Mutating a nanobody against a DUF6275 family protein

The target is a DUF6275 family protein from Limosilactobacillus oris.

Target sequence: MTTEQFIKLAKEKVKDYTYQEVLCKDESYSDHFSTFVVWQVKVLQNYKALLATSINGDQHYYEATYNGDKNQLYLDVYNKEDNKNFGVKKHDDQKYTVQVIKNIPNSFLNIEMYDSKILFSTAAEKIGWRTHFTQAELDRLKQRDDIAIDWSKAIIEPVEDD

Starting nanobody (numbered sequentially, not by an antibody scheme): QVQLVESGGGVVQAGGSLRLSCAASGSGFRILSMAWYRQAPGNVRRLVAAITTGGGRTNYEDSVRGRFTISRDNAENTVSLQMNSLKPEDTAIYYCNVFYYNSYEKRYEISWGQGTQVTVSS

Computed backbone of the complex, before any changes:
Amino acid sequence: MTTEQFIKLAKEKVKDYTYQEVLCKDESYSDHFSTFVVWQVKVLQNYKALLATSINGDQHYYEATYNGDKNQLYLDVYNKEDNKNFGVKKHDDQKYTVQVIKNIPNSFLNIEMYDSKILFSTAAEKIGWRTHFTQAELDRLKQRDDIAIDWSKAIIEPVEDD
Amino acid sequence: QVQLVESGGGVVQAGGSLRLSCAASGSGFRILSMAWYRQAPGNVRRLVAAITTGGGRTNYEDSVRGRFTISRDNAENTVSLQMNSLKPEDTAIYYCNVFYYNSYEKRYEISWGQGTQVTVSS
């Protein structure tokens, strides 16, 4: 087992679980999410990685463990049990939508979480897709050469992130 | 420039069904999404349903969810709206909309159909 083989297998198992258990076999989403490694480690013949998906609202983390002594891959699925927040120094986290044609609800920029694919649709956030961006994220989007938006004419308006 | 041809409007009794169709034609464009809007008398034009290219991702106005189905035939550049369980409040002019990348002008553009009347009698 190589590191590349391990990561490929881990991603396959996470994708299978996500399709079956999170997306409930809804084929309309089958090509709209990616799986990525949060961290990984190898010690001798053993591998471990933490993975996540690009699906908006998916609260799972996946821990893949390969035991080289047993030639077995384990997938631990974690779900959030609690969410608490604590006030810290205010940082401006205002989110914005990007609309390329004024008053056309299907002209909002949608970015796939983690894989950064683009489509244009309504501003409603869907599983695996973002429509609300911070100013820092907007500044990074303006640097992408695969986004053919005239940023001087785009309608950028504040929104409340849920 | 994209040309849009709409069909399928008409008069139907409440509870009935209609299917709208819209075909896009022209050159030098790449369609990104297609949609149906409607405008009742005295109101602004509002999005009814939208569908994206390739992925089949759909969006619906809340009042039509579960009753209307938008679909697209990418090979024909045609969008359809199947409207079931029609209500008098669905009465409006329905407009086809296409959001596309204009390859000649290198910008995003929209085009509208001329509109087709849907009338639902009680």
């Amino acid at each position: 087992m190589t590191t590349e083989q391990f990561i490929k297998l881990a991603k396959e198992k996470v994708k299978d679980y996500t399709y079956q258990e999170v997306l409930c076999k809804d084929e309309s989403y089958s090509d709209h999410f990616s799986t990525f490694v949060v961290w990984q480690v190898k010690v001798l013949q053993n591998y471990k990685a933490l993975l996540a998906t690009s699906i908006n609202g998916d609260q799972h983390y996946y821990e893949a463990t390969y035991n080289g002594d047993k030639n077995q891959l384990y997938l631990d699925v974690y779900n959030k049990e609690d969410n608490k927040n604590f006030g810290v120094k205010k940082h401006d986290d205002q989110k914005y939508t990007v609309q390329v044609i004024k008053n056309i609800p299907n002209s909002f920029l949608n970015i796939e979480m983690y894989d950064s694919k683009i489509l244009f649709s309504t501003a409603a956030e869907k599983i695996g897709w973002r429509t609300h961006f911070t100013q820092a994220e907007l500044d990074r989007l303006k640097q992408r050469d695969d986004i053919a938006i005239d940023w001087s004419k785009a309608i950028i308006e504040p929104v409340e992130d849920d | 420039q994209v040309q849009l041809v709409e069909s399928g409007g008409g008069v139907v009794q409440a509870g009935g069904s209609l299917r709208l169709s819209c075909a896009a034609s022209g050159s030098g464009f790449r369609i990104l999404s297609m949609a149906w809007y409607r405008q009742a008398p005295g109101n602004v034009r509002r999005l009814v349903a939208a569908i994206t290219t390739g992925g089949g991702r759909t969006n619906y106005e809340d009042s039509v969810r579960g009753r209307f189905t938008i679909s697209r035939d990418n090979a024909e550049n045609t969008v359809s709206l199947q409207m079931n369980s029609l209500k008098p409040e669905d009465t409006a002019i329905y407009y086809c909309n296409v959001f596309y990348y204009n390859s000649y002008e290198k910008r995003y553009e929209i085009s509208w159909g001329q509109g087709t009347q849907v009338t639902v009698s009680s």

All structures and outcomes here are computed predictions, and none comes from an experiment.

Problem: The starting design is the current lead. Its Arg57, in CDR2, hydrogen bonds to the target's Asn110 and Ala124 backbone and lies against Leu119, Lys126 and Trp129. What does Arg57Lys do?

Solution: The calculation strongly disfavors it and finds no reliable binding pose. Lysine keeps the charge but lacks arginine's broad, flat end, which may be what suits this patch.

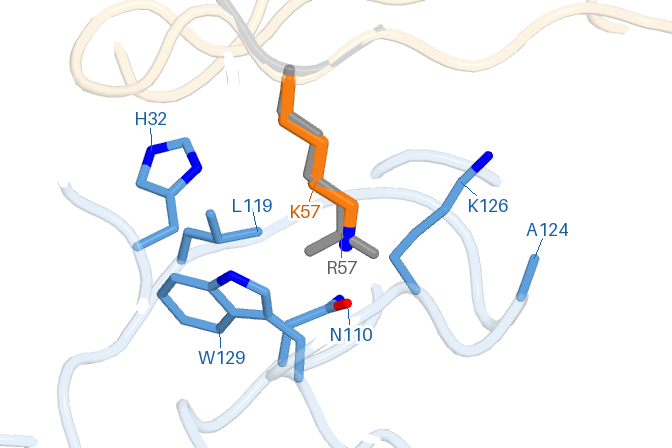
Arg57Lys near the target's Asn110, Leu119, Lys126 and Trp129, with the old side chain gray, the new one orange and target residues blue. Each close-up shows one of several predicted models, with close polar atoms joined by dashes; some don't hold up in repeat predictions, and the text doesn't count them.

Problem: Gly55, also in the binder's CDR2, has no consistent contact with the target. How does Gly55Thr fare?

Solution: Computed binding drops sharply, and the complex becomes uncertain. Lost contacts cannot explain this. The loop may need glycine's backbone freedom, or may lack room for a branched side chain.

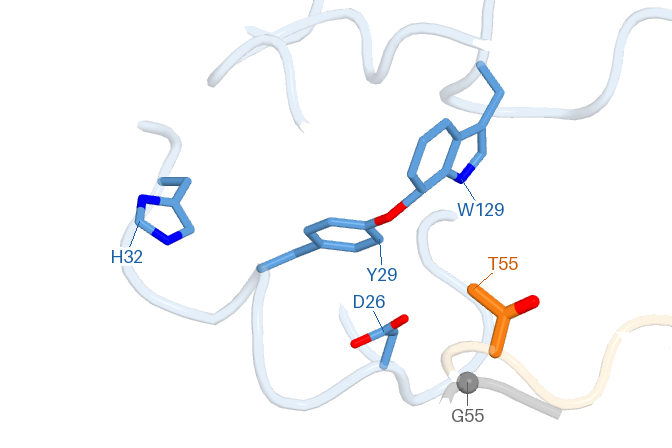
Gly55Thr with the target's Asp26, Tyr29, His32 and Trp129.

Problem: The binder's Ser33, in CDR1, hydrogen bonds to the target's Asn106, while Glu109, in CDR3, only grazes the target's Ile101. What follows from Ser33Leu with Glu109Trp?

Solution: The pair is predicted to be very harmful, leaving no dependable pose. Leucine cannot make serine's side-chain hydrogen bond, and tryptophan adds considerable bulk, so either could be responsible.

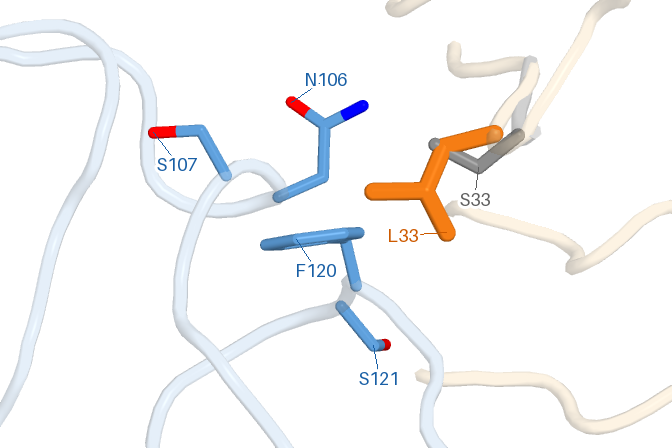
Ser33Leu with the target's Asn106, Ser107, Phe120 and Ser121.

Problem: The binder's Leu32, in CDR1, rests on the target's Phe120, and its Ile110, in CDR3, on the target's Ile101 and Ile104. How do Leu32Gln and Ile110Arg affect the prediction?

Solution: This mutant is predicted to bind far more weakly, with no clear placement on the target. Both mutations bring polar groups to hydrophobic contacts, a likely cost, though their effects cannot be separated.

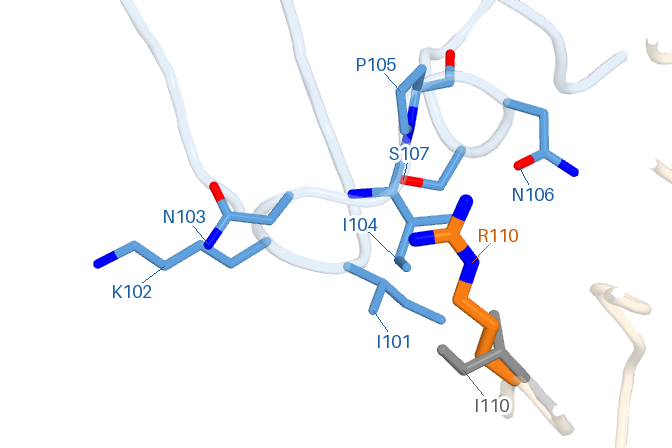
Ile110Arg beside the target's stretch from Ile101 to Ser107.

Problem: Tyr108, in the binder's CDR3, sits against the target's Phe120, Ala148 and Ile149. What happens with Tyr108Val?

Solution: Computed binding goes down steeply, and no convincing pose emerges. Valine is hydrophobic, but probably too short to span the surface that the ring covers.

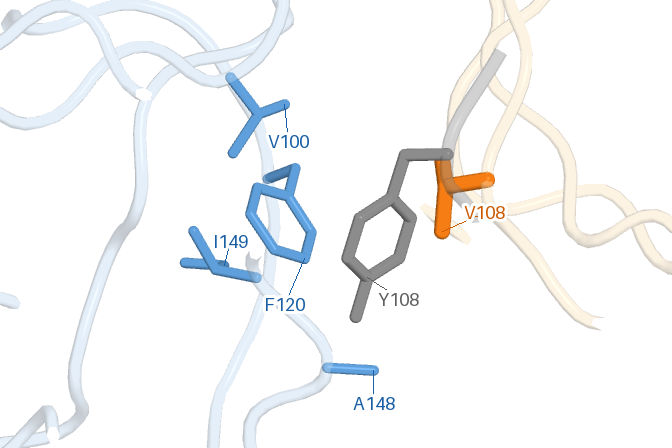
Tyr108Val with the target's Val100, Phe120, Ala148 and Ile149.

Problem: Tyr101, in the binder's CDR3, leans on the target's Ala148. What is the effect of Tyr101Leu?

Solution: The calculation favors it, and this mutant becomes the current lead. Leucine only brushes Ala148, so its own contacts do not explain the gain. The binder's Tyr108 now also reaches the target's Val100 and hydrogen bonds to the Ala148 backbone, suggesting that a smaller neighbor lets it settle better.

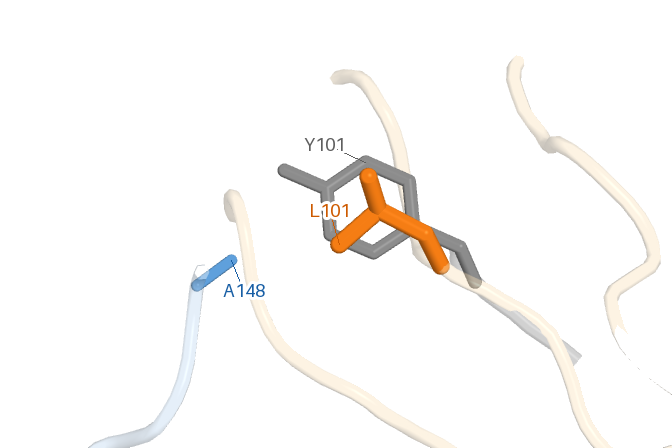
Tyr101Leu beside the target's Ala148.

Problem: Lys106, in the binder's CDR3, makes only glancing contact with the target's Ala148. How does Lys106Arg compare with the current lead?

Solution: It is heavily disfavored by the calculation, which gives no trustworthy complex. The charge is unchanged and the old contact was marginal, so the contacts offer no explanation.

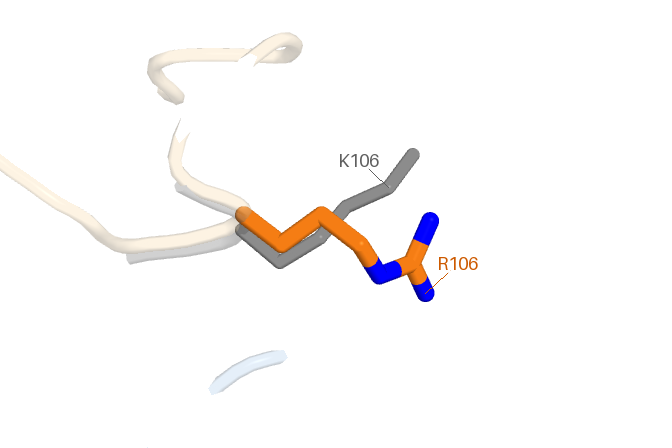
Lys106Arg, with no target residue close enough to be drawn.

Problem: The binder's Ser33 hydrogen bonds to the target's Asn106, and Phe99, in CDR3, nestles among the target's Val100, Ile101, Ser107 and Phe120. What do Ser33Tyr and Phe99Tyr do together?

Solution: Predicted binding is much weaker, and the pose is unresolved. A ring may crowd position 33, or the added hydroxyl at 99 may be hard to bury in a mostly hydrophobic site. Neither mutation is tested alone.

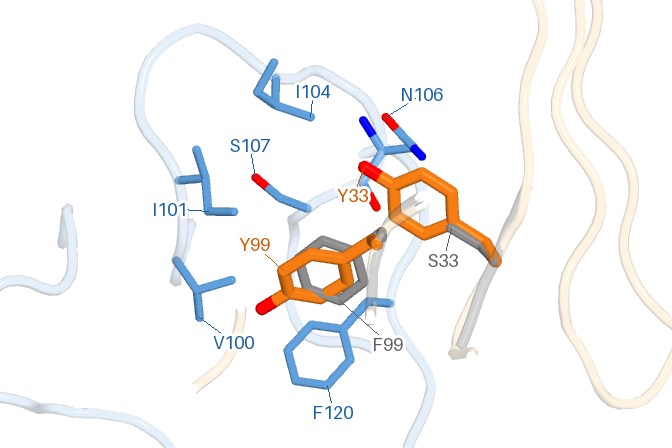
Ser33Tyr and Phe99Tyr with the target's Val100, Ile101, Asn106, Ser107 and Phe120.

Problem: The binder's Leu32 lies against the target's Phe120. Where does Leu32Val take the prediction?

Solution: Computed binding goes down, so the current lead stays. Valine still touches Phe120, but the binder's Tyr108 loses its hydrogen bond to the target's Ala148 backbone. The shorter side chain may subtly shift the packing around Phe120, which both binder residues contact.

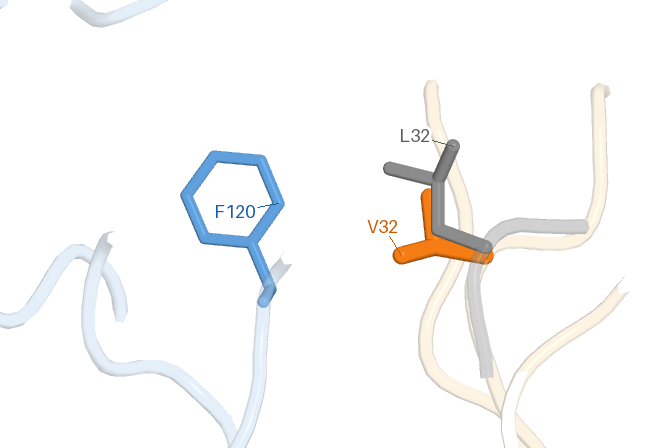
Leu32Val beside the target's Phe120.

Problem: Phe29, in the binder's CDR1, has no lasting target contact, while its Ile110 meets the target's Ile101 and Ile104. What comes of Phe29Thr with Ile110Glu?

Solution: The combination is predicted to do great harm, and no reliable pose remains. Both mutants with a charge at 110 fare badly, consistent with a need for hydrophobic packing there. Each carries a second mutation, however, and losing Phe29 could disturb CDR1.

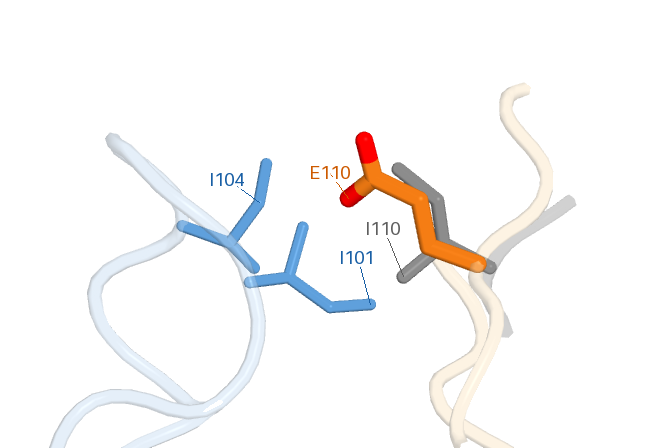
Ile110Glu with the target's Ile101 and Ile104.

Problem: In the current lead, Tyr108 contacts the target's Val100, Phe120, Ala148 and Ile149 and hydrogen bonds to the Ala148 backbone. How does Tyr108Asn fare?

Solution: The calculation disfavors it by a wide margin and cannot place the nanobody with confidence. Asparagine can form hydrogen bonds but, like valine, probably lacks the ring's reach and packing surface.

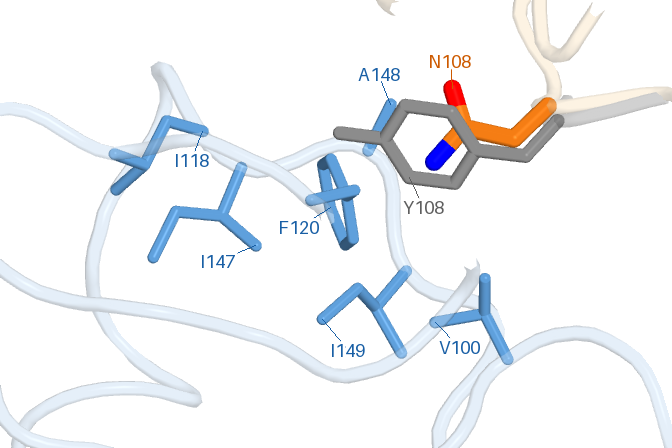
Tyr108Asn with the target's Val100, Phe120, Ala148 and Ile149.

Problem: The binder's Ser33 has its hydrogen bond to the target's Asn106. What does Ser33Asn do?

Solution: This mutant is predicted to bind more tightly and becomes the current lead, retaining Leu101. Asn33 packs against and hydrogen bonds to Asn106, and also bonds to the target's backbone at Asn106 and Phe120. The binder's Asn97 gains a hydrogen bond to Asn106, although its Arg57 loses its packing with the target's Trp129. A compact amide, both donor and acceptor, seems to fit this polar site in a way that leucine and tyrosine may not.

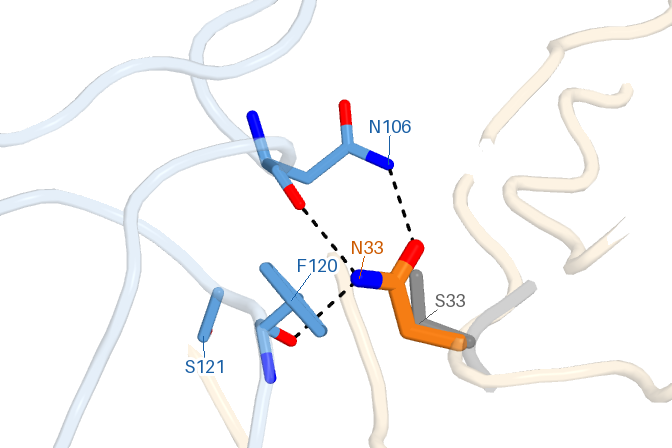
Ser33Asn with the target's Asn106, Phe120 and Ser121.

Problem: The binder's Tyr108 still spans the target's Val100, Phe120, Ala148 and Ile149, with its bond to the Ala148 backbone. What is the result of Tyr108Ile?

Solution: Computed binding falls a long way, without a credible pose. With valine, asparagine and isoleucine all disfavored, the site appears to need a long aromatic side chain, and perhaps the hydroxyl too.

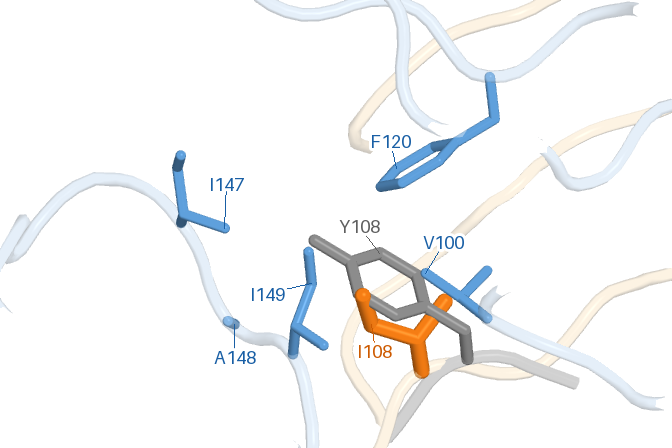
Tyr108Ile with the target's Val100, Phe120, Ala148 and Ile149.

Problem: In the current lead, Arg57 hydrogen bonds to the target's Asn110 and Ala124 backbone and lies against Lys126. Its CDR2 neighbor Thr58 scarcely touches Lys126. How do Arg57Phe and Thr58Glu perform together?

Solution: The pair is predicted to be helpful, and both mutations join the current lead. Phe57 gives up the hydrogen bonds and packs against the target's Leu119, Ser121, Lys126 and Trp129, while the Glu58 backbone hydrogen bonds to Lys126. Phenylalanine shares with arginine a flat group that lysine lacks, so shape may matter more than positive charge at 57. Glutamate may also complement the charge of Lys126, and neither mutation can be credited alone.

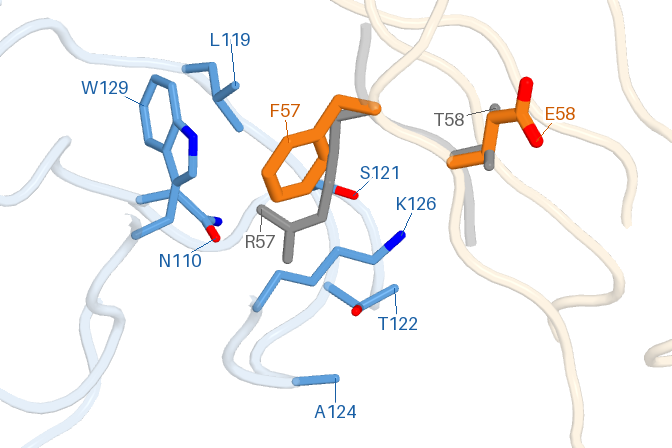
Arg57Phe and Thr58Glu with the target's Leu119, Ser121, Lys126 and Trp129.

Problem: The binder's Asn33 hydrogen bonds to the target's Asn106 and to the backbone at Asn106 and Phe120. Nearby in CDR1, Ala35 just brushes Asn106. What happens with Asn33Tyr and Ala35Leu?

Solution: Predicted binding weakens greatly, and the model settles on no firm pose. Two larger side chains probably crowd Asn106 and disrupt its hydrogen bonds, though their shares are unknown.

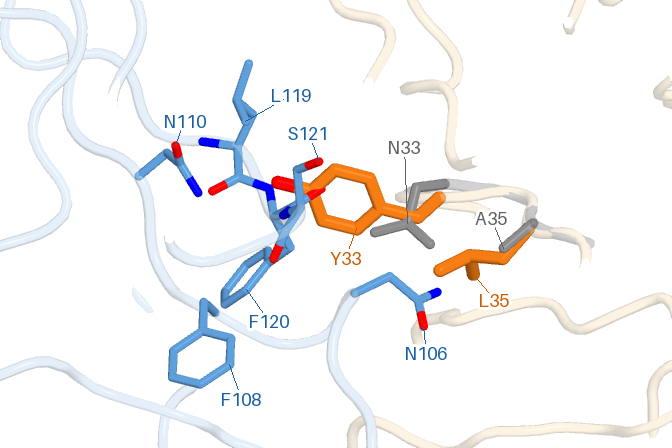
Asn33Tyr and Ala35Leu with the target's Asn106, Phe108, Leu119 and Phe120.

The best design overall carries Ser33Asn, Arg57Phe, Thr58Glu and Tyr101Leu. It is predicted to bind far more tightly than the starting nanobody, with a confidently modelled interface.

Final sequence: QVQLVESGGGVVQAGGSLRLSCAASGSGFRILNMAWYRQAPGNVRRLVAAITTGGGFENYEDSVRGRFTISRDNAENTVSLQMNSLKPEDTAIYYCNVFYLNSYEKRYEISWGQGTQVTVSS

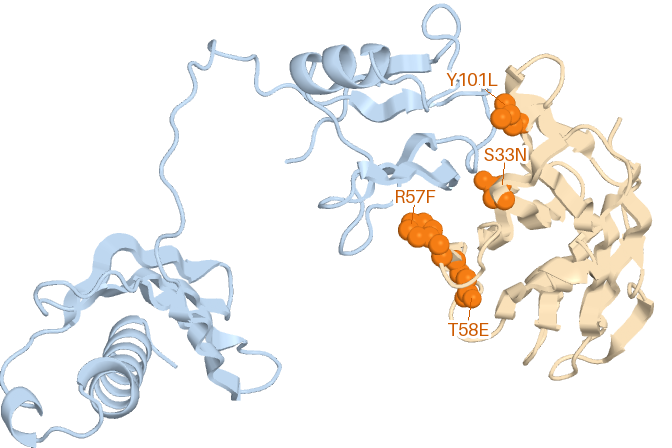
The whole final complex, with the target pale blue, the binder pale orange and the side chains that differ from the start as orange spheres.

Against this target, the predictions favor hydrophobic packing around a polar center. The binder's Leu32, Phe99, Tyr108 and Ile110 cover the target's Val100, Ile101, Ile104, Phe120, Ala148 and Ile149. Tyrosine is strongly preferred at 108, while leucine is preferred over valine at 32 and over tyrosine at 101. At the center, the target's Asn106 suits a compact amide at binder position 33, supported by hydrogen bonds from Asn97 and framework Tyr37.

In CDR2, the predictions favor Phe57 together with Glu58 against the target's Leu119, Lys126 and Trp129. The binder's Thr52 on the target's Leu119, Asn59 bonded to Ser121 and Thr122, and Tyr37 and Leu47 on Pro105 also contribute contacts, but are never varied.

The calculation argues against smaller, nonaromatic residues at binder position 108, lysine at 57, threonine at 55 and arginine at 106, even though the last two sites make little or no contact. Evidence from paired mutations also cautions against bulk at 33 or 35, added polarity at 32 or 99, and charge at 110.